# Tuning a nanobody against glucosyl-3-phosphoglycerate synthase

A lysine, long and positively charged, stands on a helix of bacterial glucosyl-3-phosphoglycerate synthase, our target. Nearby lie small and hydrophobic side chains, and strands bearing glutamates.

Target sequence: MRKKVSVLIPAYNEAKYIFQTVAAVKKIPEVDEVFVIDDASTDNTSELAKKAGAEVLTLRENHGKGGALNKGIALATGDVIALIDGDVGETASEVRKLIMPVIEGKADMTIARFPKAKKKGGFGLVKGLARNGIKLLTGLEMAAPLSGQRAMTREVIRAIGRFSSGYGVEVGLTIDIARKGYKILEVDVNMTHAETGRDLRGFIHRGKQFMHVSKVLARRLIMR

Starting nanobody: EVQLQESGGGLVQAGGSLRLSCAASGRTSGLVAMGWFRQAPGKEREFVAEIFWNGGITYYADSVKGRFTISRDNAKNTVYLQMNSLKPEDTAVYYCAAIDRSNLDWAYWGQGTQVTVSS

Structure prediction before any mutation:
């Protein structure tokens, strides 16, 4: 039997990229459903996602990435679930590389590994915290611990239960799945997405993510 | 097209319990989720709980977790909200709502049922 594939795209104020992201995913032959979960955007993200051919759930208030994904999972009917950020644009076609190993049974979950990018003045503290925390709690050495682009089986989804908010989604997911003995594979993909700069707004954003990841690690350290 | 009818509201003392019901009628074959929202006087309508048809998956607002339980009657298009350990701040008009596959939005709403929790 051919496995059904659902792609979930959480989005908040992604009008600039969401059309291209959805359009690229819709062209993938193996993808059966594309859901955009519009997390209470104030721009025309929902309208553009619908125009690109996605099924769109528009939330009345912001629930964060984890909250949006939880609702998308409840709507999805696929045997394989892929997660892609709304700002990936036309490079979202690369999600097929995440989907295929899961369909083929070579992995229970795949995680996108981007090409090694030159440092652009960003801070790697959040990534370092996540990488070291995952290694401490699971023994896994992860190159892309904060990657939001993933594919997994419905069985893995059931094992996760409820997704966390913020960057904790990616970190907590990896820890929980590794601890349950599922096979995780990092897959090289040529994806791009928006990055927060080093200005004041970017600094505040990274601080919030650091705190979110810290909470996720502390919780899992306690609840072993 | 889809009509929602709430029942079960009333007056209850703090610490007490109530069970709200919401029956869906009309063109219900496309429903994918139902839920409860509430609106206290002078406040915005807020999410309380929801249940999705796929897998019976439920979600709750933080303020009601562990006290409220949403459930669905498999033989009917009826959802229930069991409200335990009620507090005065739970006083509100409670609205049933539904999501249809065709527009994936909380497009259908009941008329509301009053819940009043006295101290």
């Amino acid at each position: 039997m051919r496995k059904k594939v659902s792609v979930l795209i959480p989005a908040y104020n992604e009008a600039k990229y969401i059309f291209q992201t959805v359009a690229a995913v819709k062209k993938i032959p193996e993808v059966d459903e594309v859901f955009v979960i519009d997390d209470a955007s104030t721009d025309n993200t929902s309208e553009l996602a619908k125009k690109a051919g996605a099924e769109v759930l528009t939330l009345r208030e912001n629930h964060g990435k984890g909250g949006a994904l939880n609702k998308g999972i409840a709507l999805a009917t696929g045997d394989v679930i892929a997660l892609i950020d709304g700002d990936v644009g036309e490079t979202a076609s690369e999600v097929r590389k995440l989907i295929m190993p899961v369909i083929e049974g070579k992995a229970d979950m795949t995680i996108a590994r981007f090409p090694k990018a030159k440092k652009k003045g960003g801070f790697g503290l959040v990534k370092g915290l996540a990488r070291n925390g995952i290694k401490l709690l699971t023994g896994l050495e992860m190159a892309a611990p904060l990657s939001g682009q993933r594919a997994m089986t419905r069985e893995v989804i059931r094992a996760i239960g409820r997704f966390s908010s913020g960057y904790g989604v990616e970190v907590g997911l990896t820890i929980d799945i590794a601890r349950k003995g599922y096979k995780i594979l990092e897959v090289d993909v040529n994806m791009t997405h928006a990055e927060t700069g080093r200005d004041l707004r970017g600094f505040i954003h990274r601080g919030k993510q650091f705190m979110h990841v810290s909470k996720v690690l502390a919780r899992r350290l306690i609840m072993r | 097209e889809v009509q929602l009818q709430e029942s079960g509201g009333g007056l209850v003392q703090a610490g007490g319990s109530l069970r709200l019901s919401c029956a869906a009628s009309g063109r219900t074959s496309g429903l994918v989720a139902m839920g409860w929202f509430r609106q206290a006087p002078g406040k915005e309508r807020e999410f309380v709980a929801e249940i999705f048809w796929n897998g019976g998956i439920t979600y709750y607002a933080d303020s009601v977790k562990g006290r409220f339980t949403i459930s669905r009657d498999n033989a009917k298009n009826t959802v229930y909200l069991q409200m335990n350990s009620l507090k005065p701040e739970d006083t509100a008009v409670y609205y049933c709502a539904a999501i249809d596959r065709s527009n994936l939005d909380w497009a259908y709403w009941g008329q509301g049922t009053q819940v009043t929790v006295s101290s």

Residues are numbered sequentially along each chain, not by an antibody scheme. Every structure here, and every gain or loss, is a computational estimate rather than a measurement. Each step mutates the best design so far, beginning with a nanobody that has no reliably modelled position on the target.

## Step 1: Glu50Tyr/Arg101Asn

What happens when the binder trades a charge in CDR2 and another in CDR3 for neutral side chains?

Prediction: The pair ranks worse. Neither version docks convincingly, so contacts cannot explain why.

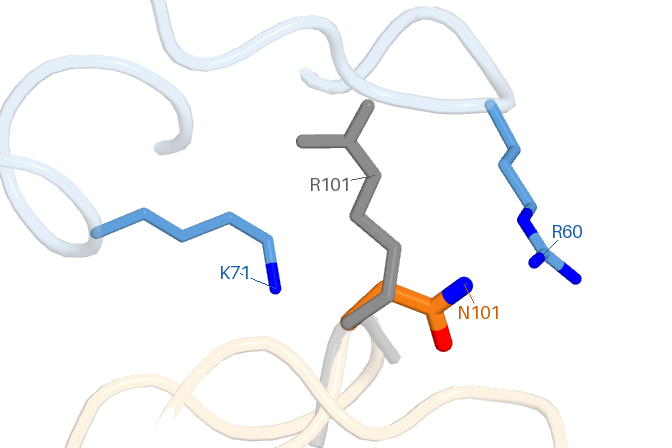
Arg101Asn near target Arg60 and Lys71, with the old binder laid onto the new pose, the old side chain gray, the new orange and target residues blue. Only one of the repeated predictions is pictured each time, with dashes for its possible hydrogen bonds; some don't hold up in repeat predictions, and the text doesn't count them.

## Step 2: Leu104Tyr/Asp105Gly

How does CDR3 fare with an aromatic ring beside a flexible glycine?

Prediction: This also ranks worse. The placement remains uncertain, and neither mutation can be singled out.

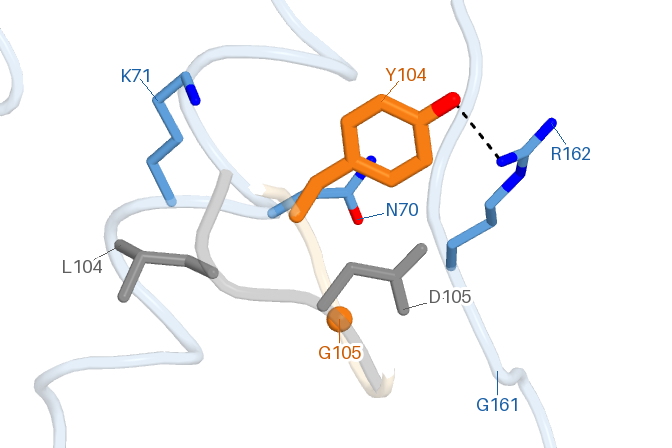
Leu104Tyr/Asp105Gly near target Asn70, Lys71 and Arg162, with the old binder overlaid on the new pose.

## Step 3: Asp105Trp

What if that CDR3 aspartate alone becomes a bulky tryptophan?

Prediction: The design ranks worse, again without a dependable interface to interpret.

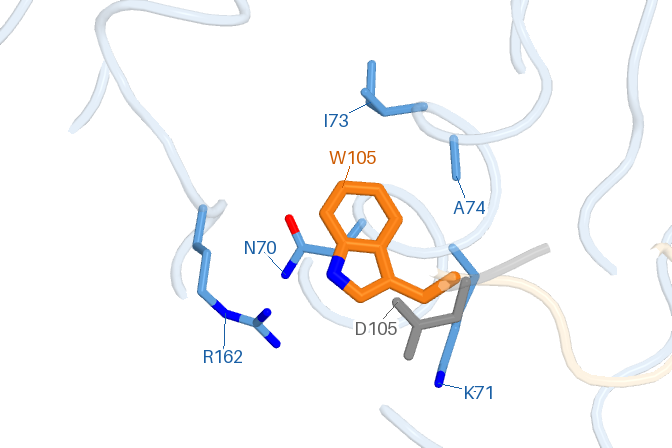
Asp105Trp near target Asn70, Lys71 and Ala74, with the old binder overlaid on the new pose.

## Step 4: Ile99Pro

How does a backbone-restricting proline suit the start of CDR3?

Prediction: Proline ranks worse than isoleucine. With no settled pose, the cause is unclear.

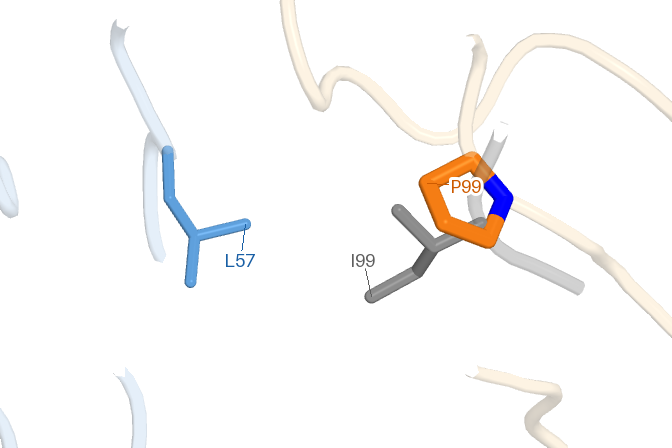
Ile99Pro near target Leu57.

## Step 5: Val32Met/Asn54Ser

What comes of a longer side chain in CDR1 and a shorter one in CDR2?

Prediction: Together they rank worse, and docking is still unresolved. The starting sequence remains the best design so far.

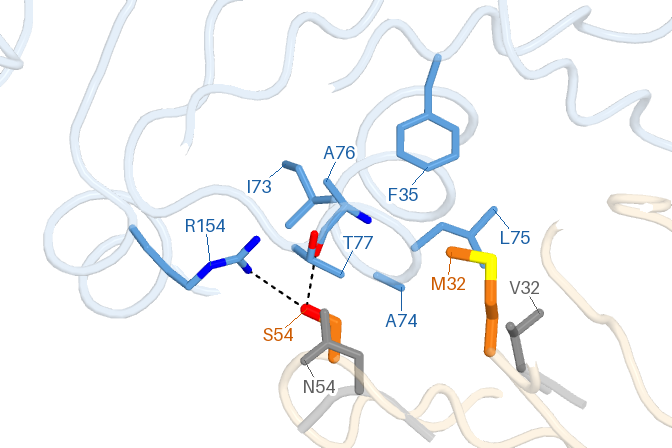
Val32Met/Asn54Ser near target Phe35, Ala74, Leu75 and Thr77.

## Step 6: Tyr59Asp

What happens when a CDR2 aromatic gives way to a short acid?

Prediction: The design ranks far better and is carried forward. A credible pose emerges, with binder Asp59 forming a salt bridge to target Lys71 and a hydrogen bond to target His63. These pairings probably anchor the loop, outweighing the nearby like charge of target Glu61.

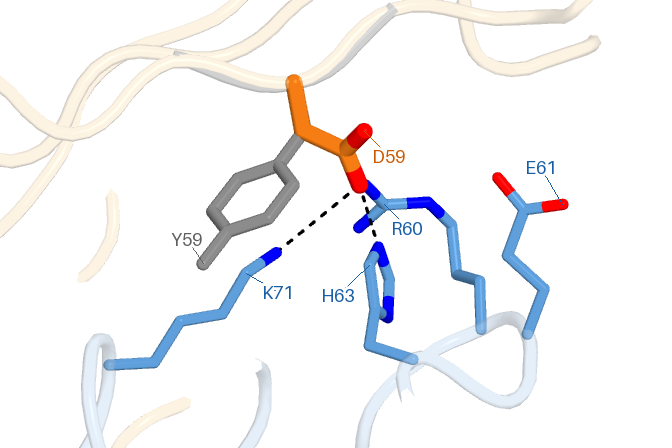
Tyr59Asp near target Glu61, His63 and Lys71, with the old binder overlaid on the new pose.

## Step 7: Asn54Pro/Leu104Ile

How does proline in CDR2 combine with a leucine isomer in CDR3?

Prediction: The combination ranks far worse. Binder position 54 touches target Ala74 either way. Leu104 rests against target Phe35, Glu55, Val56 and Leu75, whereas isoleucine exchanges Phe35 for target Leu57.

Other binder contacts shift too: Arg101 loses its salt bridge to target Glu33, and Phe52 leaves target Ala74. New contacts with target Asn70, Ala74 and Thr77 apparently fail to compensate, though this step cannot separate the mutations.

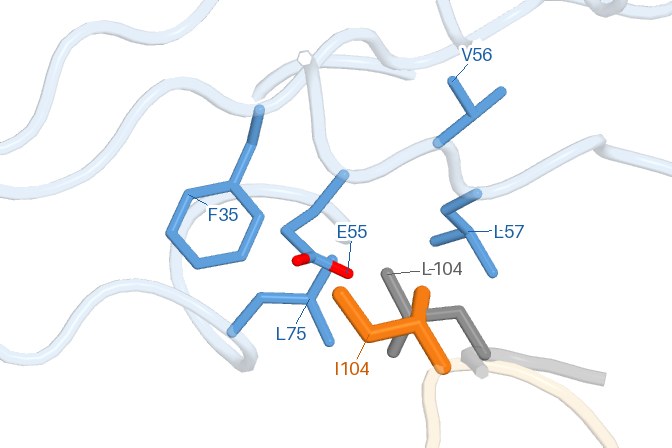
Leu104Ile with target Phe35, Glu55, Val56, Leu57 and Leu75.

## Step 8: Glu50Trp

What does tryptophan do in place of this CDR2 glutamate?

Prediction: It ranks far worse. Binder Glu50 forms a salt bridge with target Lys71, and with tryptophan the pose becomes unreliable. The lost charge, the added bulk or both could be responsible.

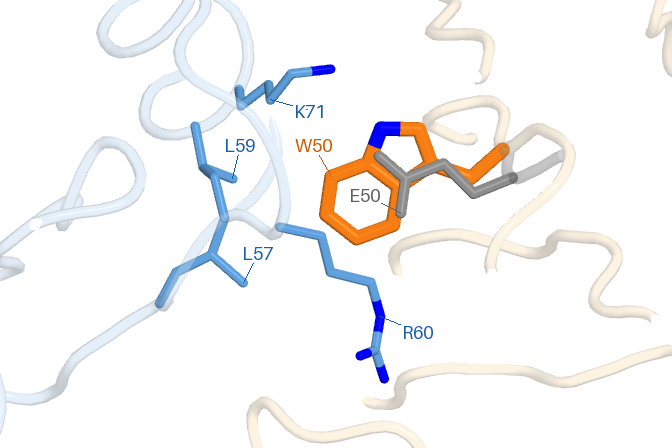
Glu50Trp near target Leu57, Arg60 and Lys71.

## Step 9: Leu104Val

How does a smaller hydrophobic residue serve at this CDR3 position?

Prediction: Valine ranks far worse, leaving no trustworthy pose. Shorter and branched beside the backbone, it probably cannot fill the space leucine occupies between target Phe35 and Leu75.

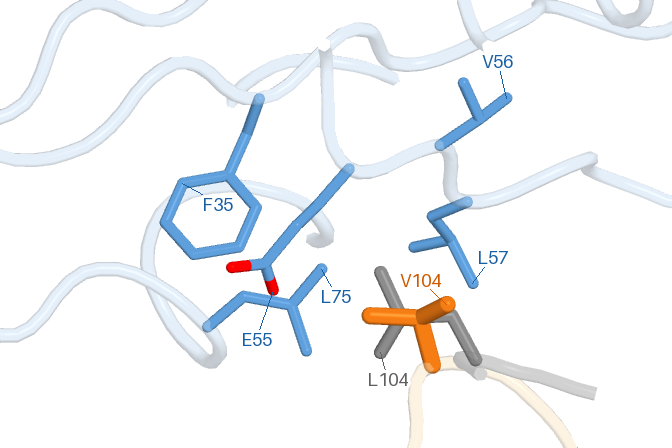
Leu104Val near target Phe35, Val56 and Leu75.

## Step 10: Ile57Leu

What follows from moving a side-chain branch outward in CDR2?

Prediction: Leucine ranks better and is kept. Binder Ile57 only grazes target Asn70, Lys71 and Arg162, while leucine settles against Asn70, Lys71 and Ala74. Its shape seems to fit this helix more closely. Meanwhile, binder Asn54 loses its packing against Ala74, and binder Asp59 no longer sits close to target Glu61, which may ease repulsion.

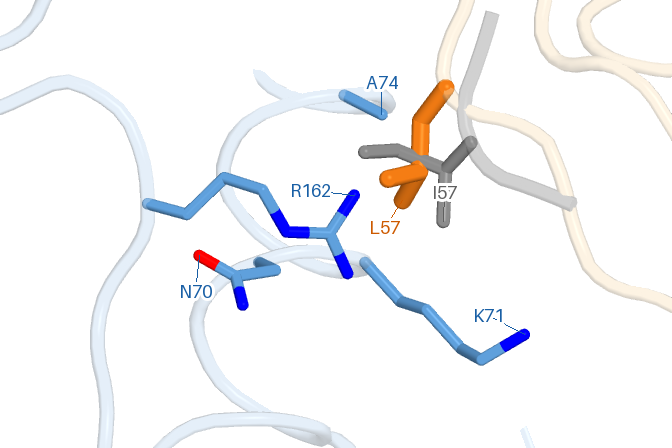
Ile57Leu with target Asn70, Lys71, Ala74 and Arg162.

## Step 11: Leu104Ile

How does isoleucine fare in CDR3 as the only mutation?

Prediction: The result ranks far worse. Isoleucine retains target Phe35 and Glu55 and adds target Leu57, but loses Val56 and Leu75. Binder Arg101 gains a hydrogen bond to the Leu75 backbone while giving up Phe35 and its salt bridge to Glu55. Binder Phe52 leaves target Leu57, and binder Asn54 regains target Ala74.

Like valine, isoleucine branches near the backbone, suggesting that shape matters here even when size is unchanged.

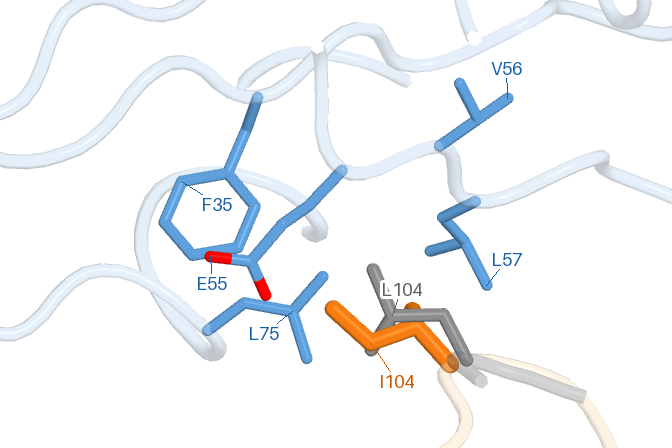
Leu104Ile with target Phe35, Glu55, Val56, Leu57 and Leu75.

## Step 12: Asp59Tyr

With leucine now at binder position 57, what does restoring the original CDR2 tyrosine do?

Prediction: The reversal ranks far worse. Tyrosine lies against target Lys71 but cannot reproduce aspartate's salt bridge, and binder Leu57 slips off target Ala74. This supports the inference that position 59 needs the charge.

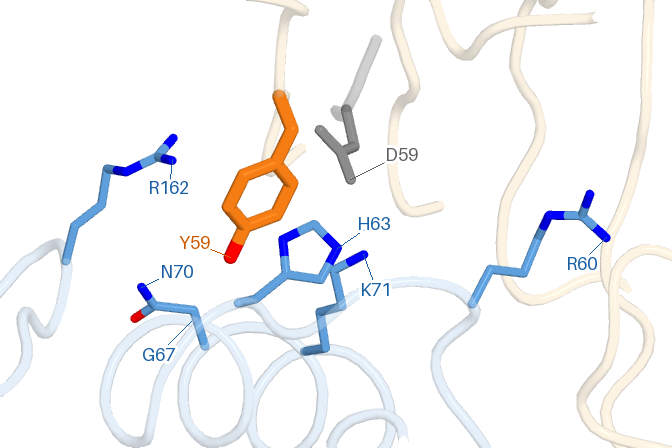
Asp59Tyr near target His63, Asn70 and Lys71.

## Step 13: Leu31Ile/Asp105Glu

What comes of an isomer swap in CDR1 and a longer acid in CDR3?

Prediction: This pair ranks better, and both mutations are kept. Binder position 31 makes no consistent target contact before or after. Asp105 has none either, but Glu105 forms a salt bridge with target Lys50. Its extra methylene plausibly supplies the reach, although neither mutation is tested alone.

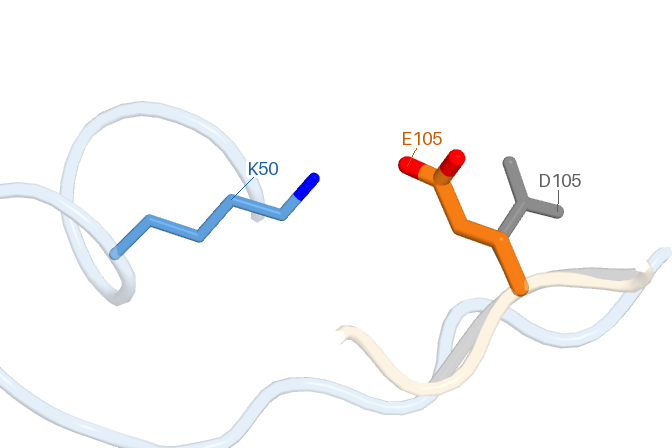
Asp105Glu with target Lys50.

## Step 14: Phe52Met/Asn54Tyr

What if CDR2 gives up a ring at one position and gains one at another?

Prediction: The design ranks far worse. Binder Phe52 spans target Leu57, Lys71, Ala74 and Leu75, while methionine keeps only Ala74 and Leu75. Tyr54, like the asparagine, merely brushes Ala74. Binder Leu57 also loses Ala74, and binder Asp62 approaches the like-charged target Glu61. Reduced packing is a plausible cause, but either mutation could contribute.

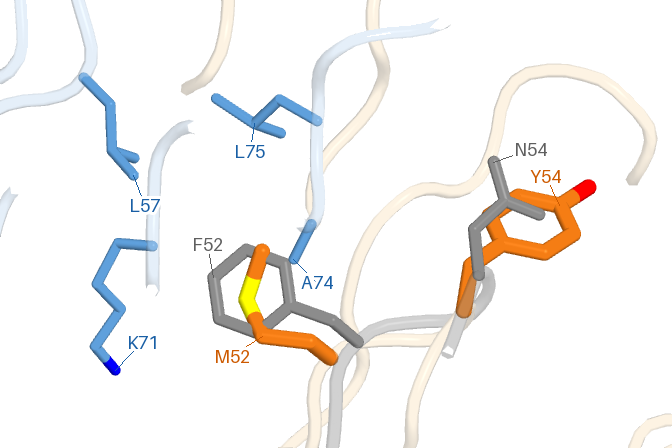
Phe52Met/Asn54Tyr with target Leu57, Lys71, Ala74 and Leu75.

## The resulting design

The best design overall comes from step 13 and carries Leu31Ile/Ile57Leu/Tyr59Asp/Asp105Glu. It ranks far better than the start and has a confidently predicted interface.

Final nanobody: EVQLQESGGGLVQAGGSLRLSCAASGRTSGIVAMGWFRQAPGKEREFVAEIFWNGGLTDYADSVKGRFTISRDNAKNTVYLQMNSLKPEDTAVYYCAAIDRSNLEWAYWGQGTQVTVSS

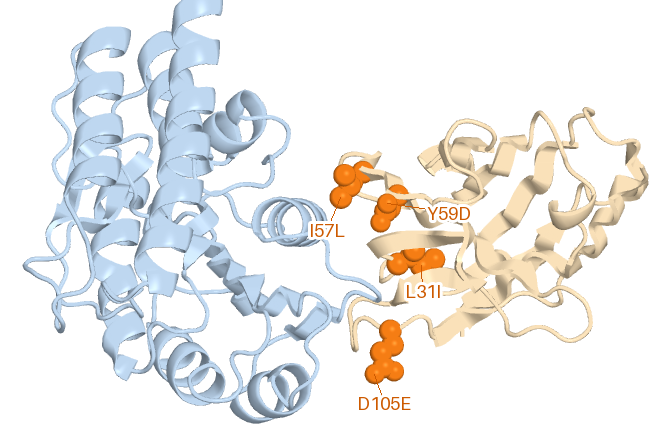
The final complex, with the target pale blue, the binder pale orange and side chains that differ from the start as orange spheres.

## What this target wants

The predictions favor acids around target Lys71. Binder Glu50 and Asp59 both pair with it, and Asp59 also hydrogen-bonds to target His63. At the other charged patches, binder Arg101 pairs with target Glu33 and Glu55, and binder Glu105 reaches target Lys50.

They also favor closely fitting hydrophobic side chains. Binder Leu104 covers target Phe35, Glu55, Val56, Leu57 and Leu75, while binder Phe52 and Leu57 lie against the helix around Lys71 and Ala74. Binder Val32 against target Leu75, and framework Phe47 against target Arg60, complete the modelled interface.

In the binder, the predictions argue against aromatics replacing the acids at 50 and 59, against isoleucine or valine at 104, and against isoleucine at 57. More tentatively, they favor keeping the ring at 52.